The target is a DUF1223 domain-containing protein from Ponticaulis sp., and the binder is a minibinder of 65 residues.

Target sequence: MTPSFRRFLTGFFASALIPMSLMAQAEPLVSEAKKPIIVELFSSQSCGACPAANEALIDMAETENVFPLVWSVSYWEYIGVKEPYAGPGILERQRRYADSFDLRGPYTPQVVIDGCVQNTGSSPENIRDKIEMVRHEVTPELTVTISGDTVVVGSDKPVGSSAVWLAGYLPGITELTPERGRNAGQTLRHMNLATSLKRIGDWDGLEPERFEFECKAQACVVIVQESATGEILDFGLVSGVSG

Starting binder: MDELAKEMLEEFEEHMEAVKEKDFSEEEKKKLYELTLNVFIIRLEDDGLEEYSDIFEEVYEEYLK

In silico complex, binder last:
């Protein structure tokens, strides 16, 4: 409608234009938009503590401004079921996190928040505490601009050299019910179950750079991750093929 | 023993026994035993149950013999 009720102008005398122009700025209040945080969960249908961690991540997706992504690991398959979307790139990703966090090795359930803090996924409160810790950090402002099958990555300030990843996933909740192992007969719910991981390029962190990709999954996410720290600097969502 | 630590130990022993019984090479078994120990030590530490780590390490050492 018009910005008219601020027109409490009198008079006929011709022009209440100036006050109305001032009051006509009906621009919405700039909200305190929180930068979305990516939360990764490494999980398994054969891991006894993983059902609770899966549920905690679903709860975070409903109550926090986060993008959840679940990775299936294969190292528990010998005592349970095959993981349909586990793969060698996922284990390598988790091992890089183990190194950066100075851990004994990969484990489940593991939650990693923006690539910079981690926790077991067994307590929603602990996950929320870590999310809040990350939200108080000052971060560079990146742009991840997706157009068709290309992405342009840039920054308002120089950042460290970064890997650019493409992860495919099943958007929403995917239910899997293992027939064997500690969770036999229990349905596990997976929010944004990852189906693939691919390095699409390396960015030196200086000038805007273009990368080509192909999203073969129902949905994909482009992740810009600083190589020296493992910190996720930004991410962008890609609609994939209809599934 | 703490009930959570007891549940973890039962799960740990289940994994260790499953590795032992599979037709893996001794090298593969050693890697899986170590992976399994590392997972449970991390879980114990995160839950404030690190006082029980020695028990898990003693069980692990028995499987290496």
């Amino acid at each position: 409608m018009t910005p008219s009720f601020r027109r409490f102008l009198t008079g006929f005398f011709a022009s209440a234009l100036i006050p109305m122009s001032l009051m006509a700025q009906a621009e919405p209040l700039v909200s305190e938009a929180k930068k979305p945080i990516i939360v990764e969960l490494f999980s398994s249908q054969s891991c006894g503590a993983c059902p609770a961690a899966n549920e905690a991540l679903i709860d975070m997706a409903e109550t926090e401004n986060v993008f959840p992504l679940v990775w299936s690991v294969s190292y528990w398959e010998y005592i349970g079921v095959k993981e349909p979307y586990a793969g060698p790139g996922i284990l390598e990703r988790q091992r890089r996190y183990a190194d950066s966090f100075d851990l004994r090795g990969p484990y489940t359930p593991q939650v990693v928040i923006d690539g910079c803090v981690q926790n077991t996924g067994s307590s929603p409160e602990n996950i929320r505490d870590k999310i809040e810790m990350v939200r108080h950090e000052v971060t560079p402002e990146l742009t991840v601009t997706i157009s068709g099958d290309t992405v342009v990555v840039g920054s308002d300030k120089p950042v460290g050299s970064s890997a650019v990843w493409l992860a495919g996933y099943l958007p929403g909740i995917t239910e899997l019910t293992p027939e064997r192992g500690r969770n036999a007969g229990q349905t596990l719910r997976h929010m944004n179950l990852a189906t693939s991981l691919k390095r699409i390029g390396d960015w030196d962190g200086l000038e805007p750079e273009r990368f080509e990709f192909e999203c073969k999954a129902q949905a994909c996410v482009v992740i810009v991750q600083e190589s020296a720290t493992g910190e996720i600097l930004d991410f962008g969502l890609v609609s994939g093929v209809s599934g | 023993m703490d009930e959570l630590a007891k549940e973890m130990l039962e799960e740990f022993e289940e994994h260790m026994e499953a590795v032992k019984e599979k037709d893996f090479s001794e090298e593969e078994k050693k890697k899986l035993y170590e992976l399994t120990l590392n997972v449970f030590i991390i879980r114990l530490e995160d839950d404030g149950l690190e006082e029980y780590s020695d028990i898990f390490e003693e069980v692990y050492e028995e499987y290496l013999k």

The target's site is built mostly from loops. It includes an aromatic patch (Y75, W76 and Y78, with I79 alongside), a stretch running from L103 to T108, the polar residues Q118 to T120 and S122, and a flank formed by S46 to A49 and R182. The binder meets it with two helices and the loop between them.

All structures and outcomes here come from computation, not from measurement. Each candidate carries mutations of the binder and is compared with the incumbent, the best design so far, which at first is the starting binder.

Q: Would N38D be a predicted step backward for this binder?

A: Yes, modelled binding worsens. On helix 2, N38 hydrogen-bonds to the target's R104 and packs against it. Aspartate replaces this with a salt bridge. Farther along, the hydrogen bond to target T120 passes from binder D46 to D47. A charge pair looks attractive, but it may not repay the lost packing and the cost of stripping water from a carboxylate.

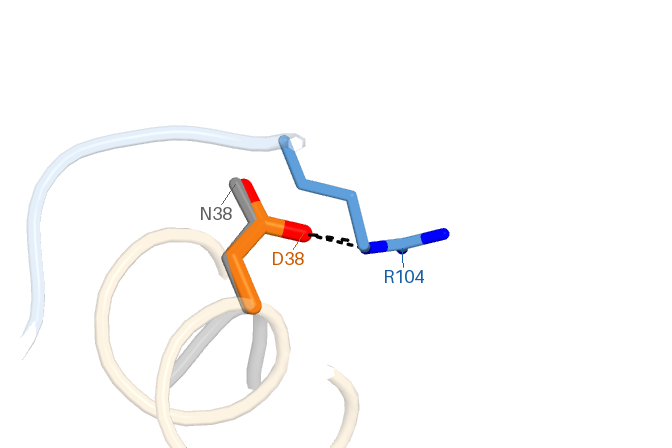
N38D beside target R104, with the old side chain gray, the new one orange and target residues blue. In every panel, a dashed line is a polar contact in that particular model; the description keeps to bonds found in a majority of the models.

Q: Rank A18F with N38E against the incumbent: which is predicted to bind more strongly?

A: The incumbent, by a wide margin. The candidate cannot be placed on the target with confidence. A18, on helix 1, normally nestles against target Y78 and I79, where a phenyl ring might not fit, but the glutamate replacing N38 could also be responsible.

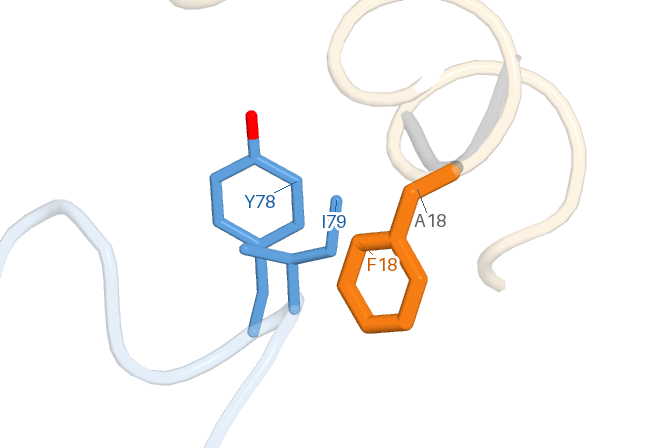
A18F near target Y78 and I79, with the candidate overlaid on the incumbent's pose.

Q: Would L35V be expected to hurt how this binder sticks to the target?

A: Yes, it is predicted to hurt. L35 extends from helix 2 to the target's Y75, whereas valine keeps no stable contact. The shorter side chain probably cannot reach the ring, and new contacts from binder R43 and D47 do not make up for it.

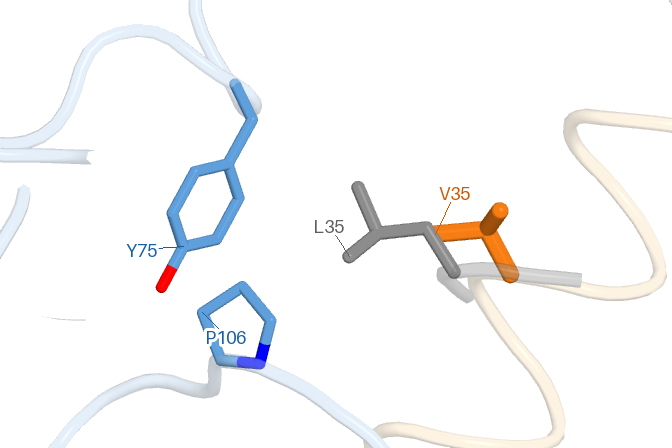
L35V near target Y75 and P106.

Q: Should E11L count as a predicted gain of binding?

A: No, it loses binding in the model. E11, on helix 1, hydrogen-bonds to the backbone of target G48, and both packs and pairs its charge with R182. Leucine can form neither polar bond and only grazes R182. Binder A18 and I42 also lose some packing. This flank seems to call for a polar partner.

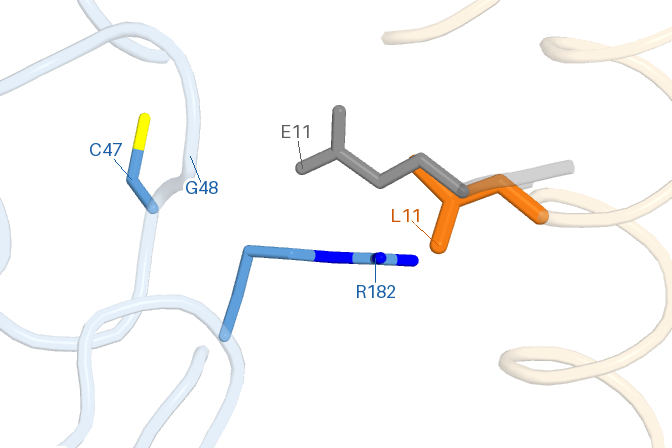
E11L near target C47, G48 and R182.

Q: Where does L32F with L35Y land relative to the incumbent?

A: Far below it in the prediction. Both helix 2 positions gain contact: F32 rests on target Y78, which leucine only brushed, and Y35 covers W76 as well as Y75. However, binder N38 lets go of R104, and D46 loses its hydrogen bond to T120. The two rings together may shift the helix, though neither can be blamed individually.

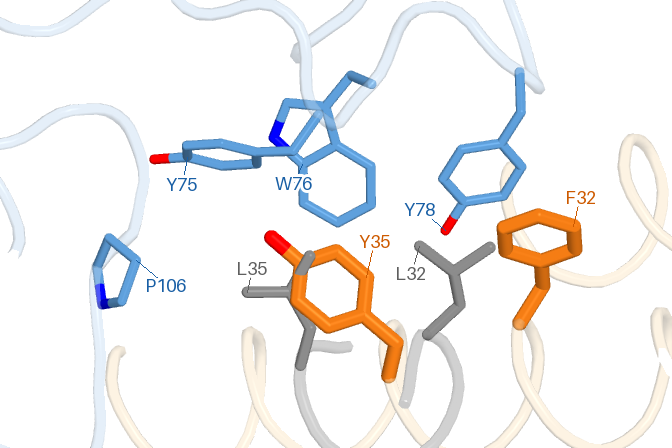
L35Y and L32F among target Y75, W76, Y78 and P106.

Q: How is the V39P candidate expected to bind compared with the incumbent?

A: More weakly. Proline touches the same target residues as valine, W76 and Y107, so the contacts offer no explanation. A likely cause is strain in helix 2, since proline lacks the backbone NH that helical hydrogen bonding needs.

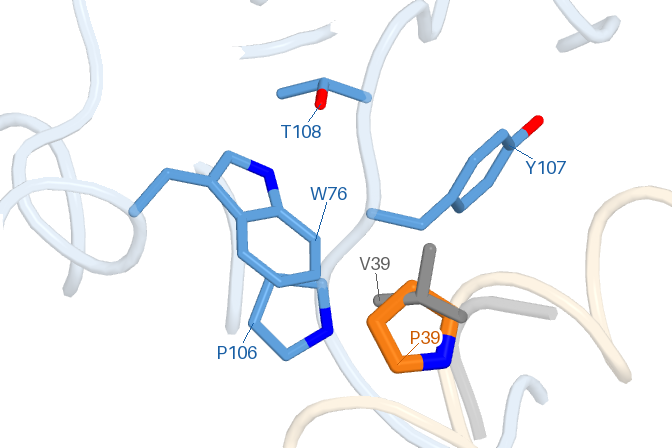
V39P among target W76, P106, Y107 and T108.

Q: Would E14N with K22Q set predicted binding back?

A: Yes, a long way. On helix 1, E14 forms a salt bridge with target R182, which the neutral asparagine scarcely reaches, and binder E11 stops packing on that arginine too. In the loop, Q22 lies more firmly against target Y78 than lysine does. The loosened hold on R182 is a plausible cause, but the mutations are not tested separately.

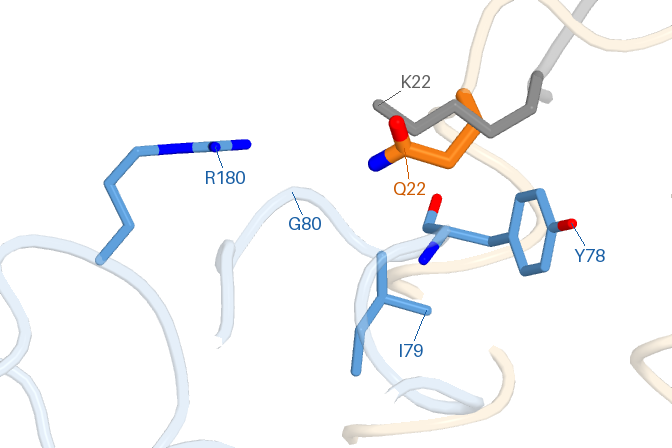
K22Q near target Y78, I79, G80 and R180.

Q: Which does the model rank as the stronger binder, H15Y with I42Y or the incumbent?

A: The incumbent. On helix 1, Y15 keeps histidine's packing on target W76 and I79 and adds hydrogen bonds to S46, G48 and Y78. On helix 2, Y42 keeps isoleucine's contacts with R104 and Y107, reaches L103 and bonds to the R104 backbone. These richer contacts leave the decline unexplained.

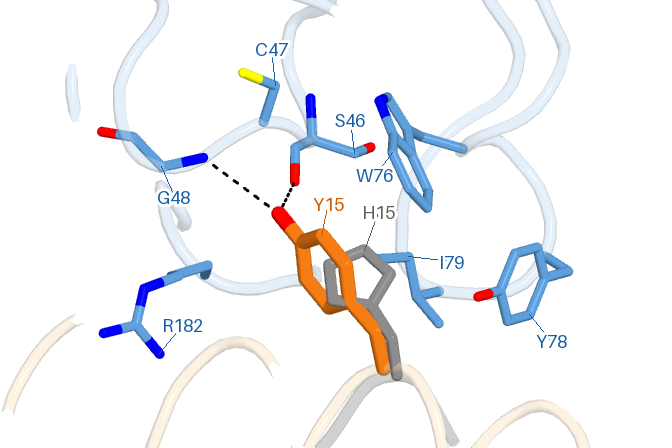
H15Y among target S46, C47, G48, W76, Y78, I79 and R182.

Q: Would E11D be expected to weaken the binder's grip?

A: Yes, the model says it would. Aspartate retains the salt bridge and packing with target R182 but gives up the hydrogen bond to the G48 backbone. Taken with E11L, this suggests that position 11 needs glutamate's length as well as its charge.

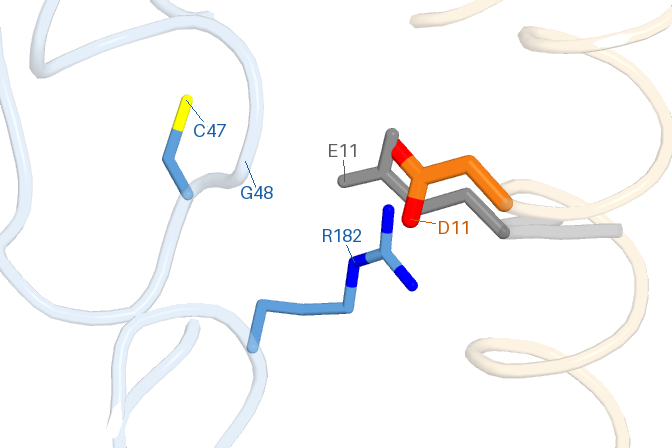
E11D near target C47, G48 and R182.

Q: Should A18G with V39F be considered a predicted gain-of-binding candidate?

A: No, predicted binding falls steeply, and no reliable pose emerges. Glycine removes the methyl group facing target Y78 and I79 and tends to destabilize helices. Phenylalanine may crowd the space valine fills against target W76 and Y107. Either or both could be at fault.

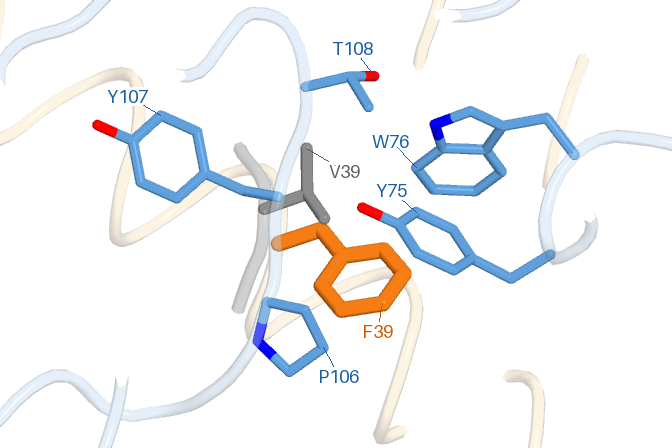
V39F among target Y75, W76, P106, Y107 and T108.

Q: Where does the prediction put N38Q with V39Y relative to the incumbent?

A: Far below it, again without a trustworthy pose. Glutamine lengthens the side chain facing target R104, and tyrosine enlarges the one facing W76 and Y107. Both aromatic replacements of V39 accompany a lost pose, which hints at limited room, although each comes with a second mutation.

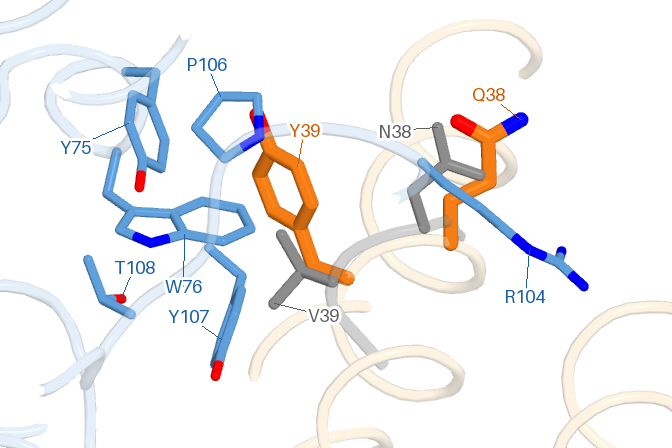
V39Y and N38Q among target Y75, W76, R104, P106, Y107 and T108.

Q: Describe how E7Q with N38E is modelled to bind compared with the incumbent.

A: Much more weakly. Position 7, on helix 1, only skims target R182 before and after. E38 hardly meets R104, forfeiting asparagine's hydrogen bond and packing, while binder I41 slips off R104 and V19 off Y78. The effect of E7Q cannot be separated out, but every candidate with an acid at 38 fares worse.

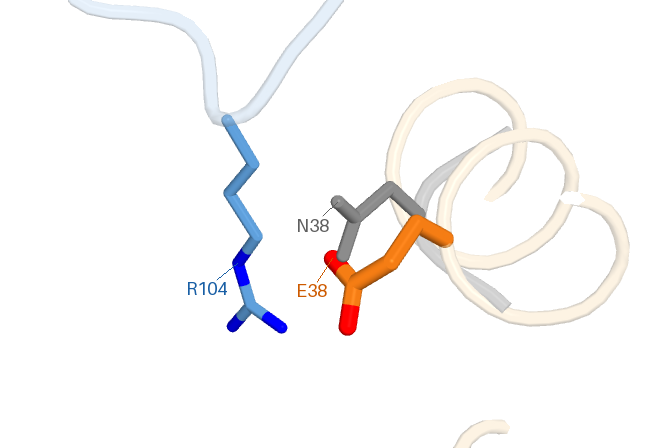
N38E beside target R104.

Q: Would H15N be a predicted step backward?

A: No, a step forward, and this candidate becomes the incumbent. Asparagine preserves the packing on target W76 and I79, its backbone gains a hydrogen bond to Y78, and binder T36 now touches W76. The smaller side chain may let the helices settle closer. The H15Y and I42Y pair gains those same contacts, however, so they are unlikely to be the whole explanation.

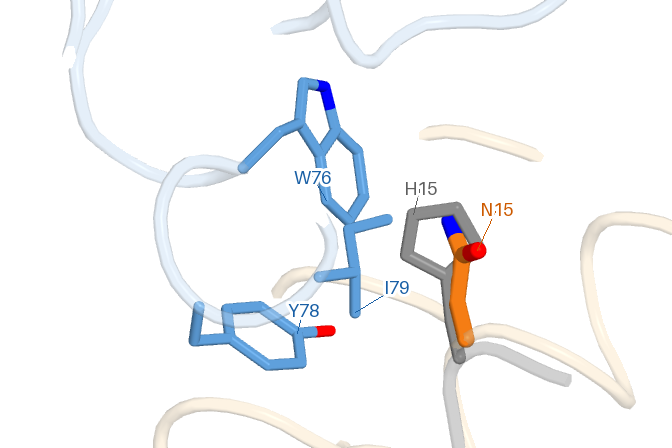
H15N near target W76, Y78 and I79.

Q: Rank L35F with N38F against the incumbent: which is predicted to bind more strongly?

A: Neither; they look about equivalent, so the incumbent stays, with only H15N carried forward. F35 lies on target Y75 and W76, as leucine does in this incumbent. F38 trades the hydrogen bond to R104 for packing across R104, G105 and Y107, and binder E34 gains a salt bridge to R104. On helix 1, N15 and A18 lose contacts with the aromatic patch, so gains and losses may cancel.

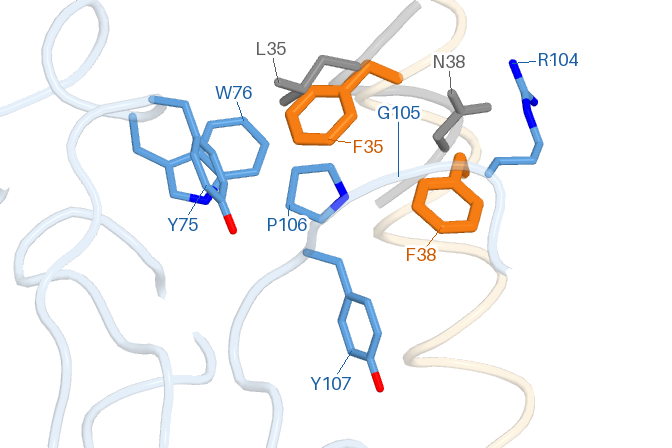
N38F and L35F among target Y75, W76, R104, G105, P106 and Y107.

Q: Would L35F with D46L be expected to hurt how this binder sticks?

A: No, it is predicted to help, and both mutations are kept. F35 extends leucine's packing on target Y75 and W76 to P106. On the same helix, L46 gives up aspartate's hydrogen bonds to T120 and its contact with N119, packing instead on Y107 and T120. Binder I42 reaches G105 and E45 forms a salt bridge with R104, though N15 and A18 again lose contacts. A longer hydrophobic face on helix 2 may explain the gain, but neither mutation is tested alone.

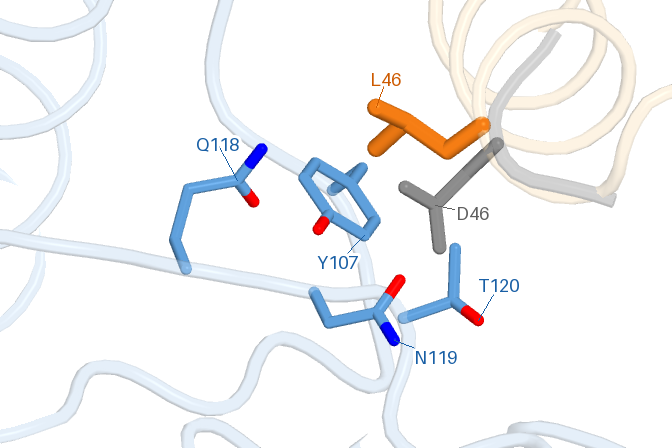
D46L among target Y107, Q118, N119 and T120.

The best design overall carries H15N, L35F and D46L. It is predicted to bind far better than the starting binder, with a confidently modelled interface.

Final binder: MDELAKEMLEEFEENMEAVKEKDFSEEEKKKLYEFTLNVFIIRLELDGLEEYSDIFEEVYEEYLK

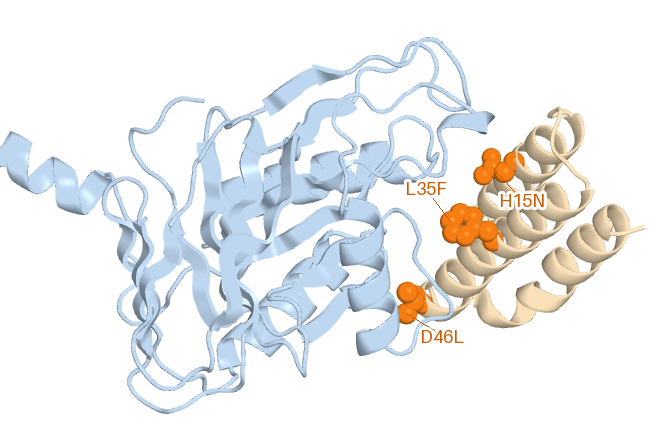
The whole final complex, with the target pale blue, the binder pale orange and the side chains that differ from the start as orange spheres.

For this target, the predictions favor a hydrophobic center with polar edges. On helix 1, they favor glutamate at 11, long enough to reach both G48 and R182 of the target, and keeping E14 as another partner for R182. Asparagine is preferred to histidine at 15. Binder A18 rests on I79, while V19, K22 and F24 surround Y78.

On helix 2, they favor phenylalanine at 35 together with leucine at 46, with V39 and I42 between them, covering target Y75, W76, P106 and Y107. Target R104 is met by packing from N38, I41 and I42 and by the charge of E45, while binder D47 hydrogen-bonds to T120 and S122.

The predictions argue against shortening the side chains at 11 or 35, making 11 hydrophobic, placing an acid at 38 or putting proline at 39. On weaker evidence from paired mutations, they also discourage aromatic rings at 18 and 39, glycine at 18 and removing the charge at 14. Extra contacts alone are no assurance of better predicted binding.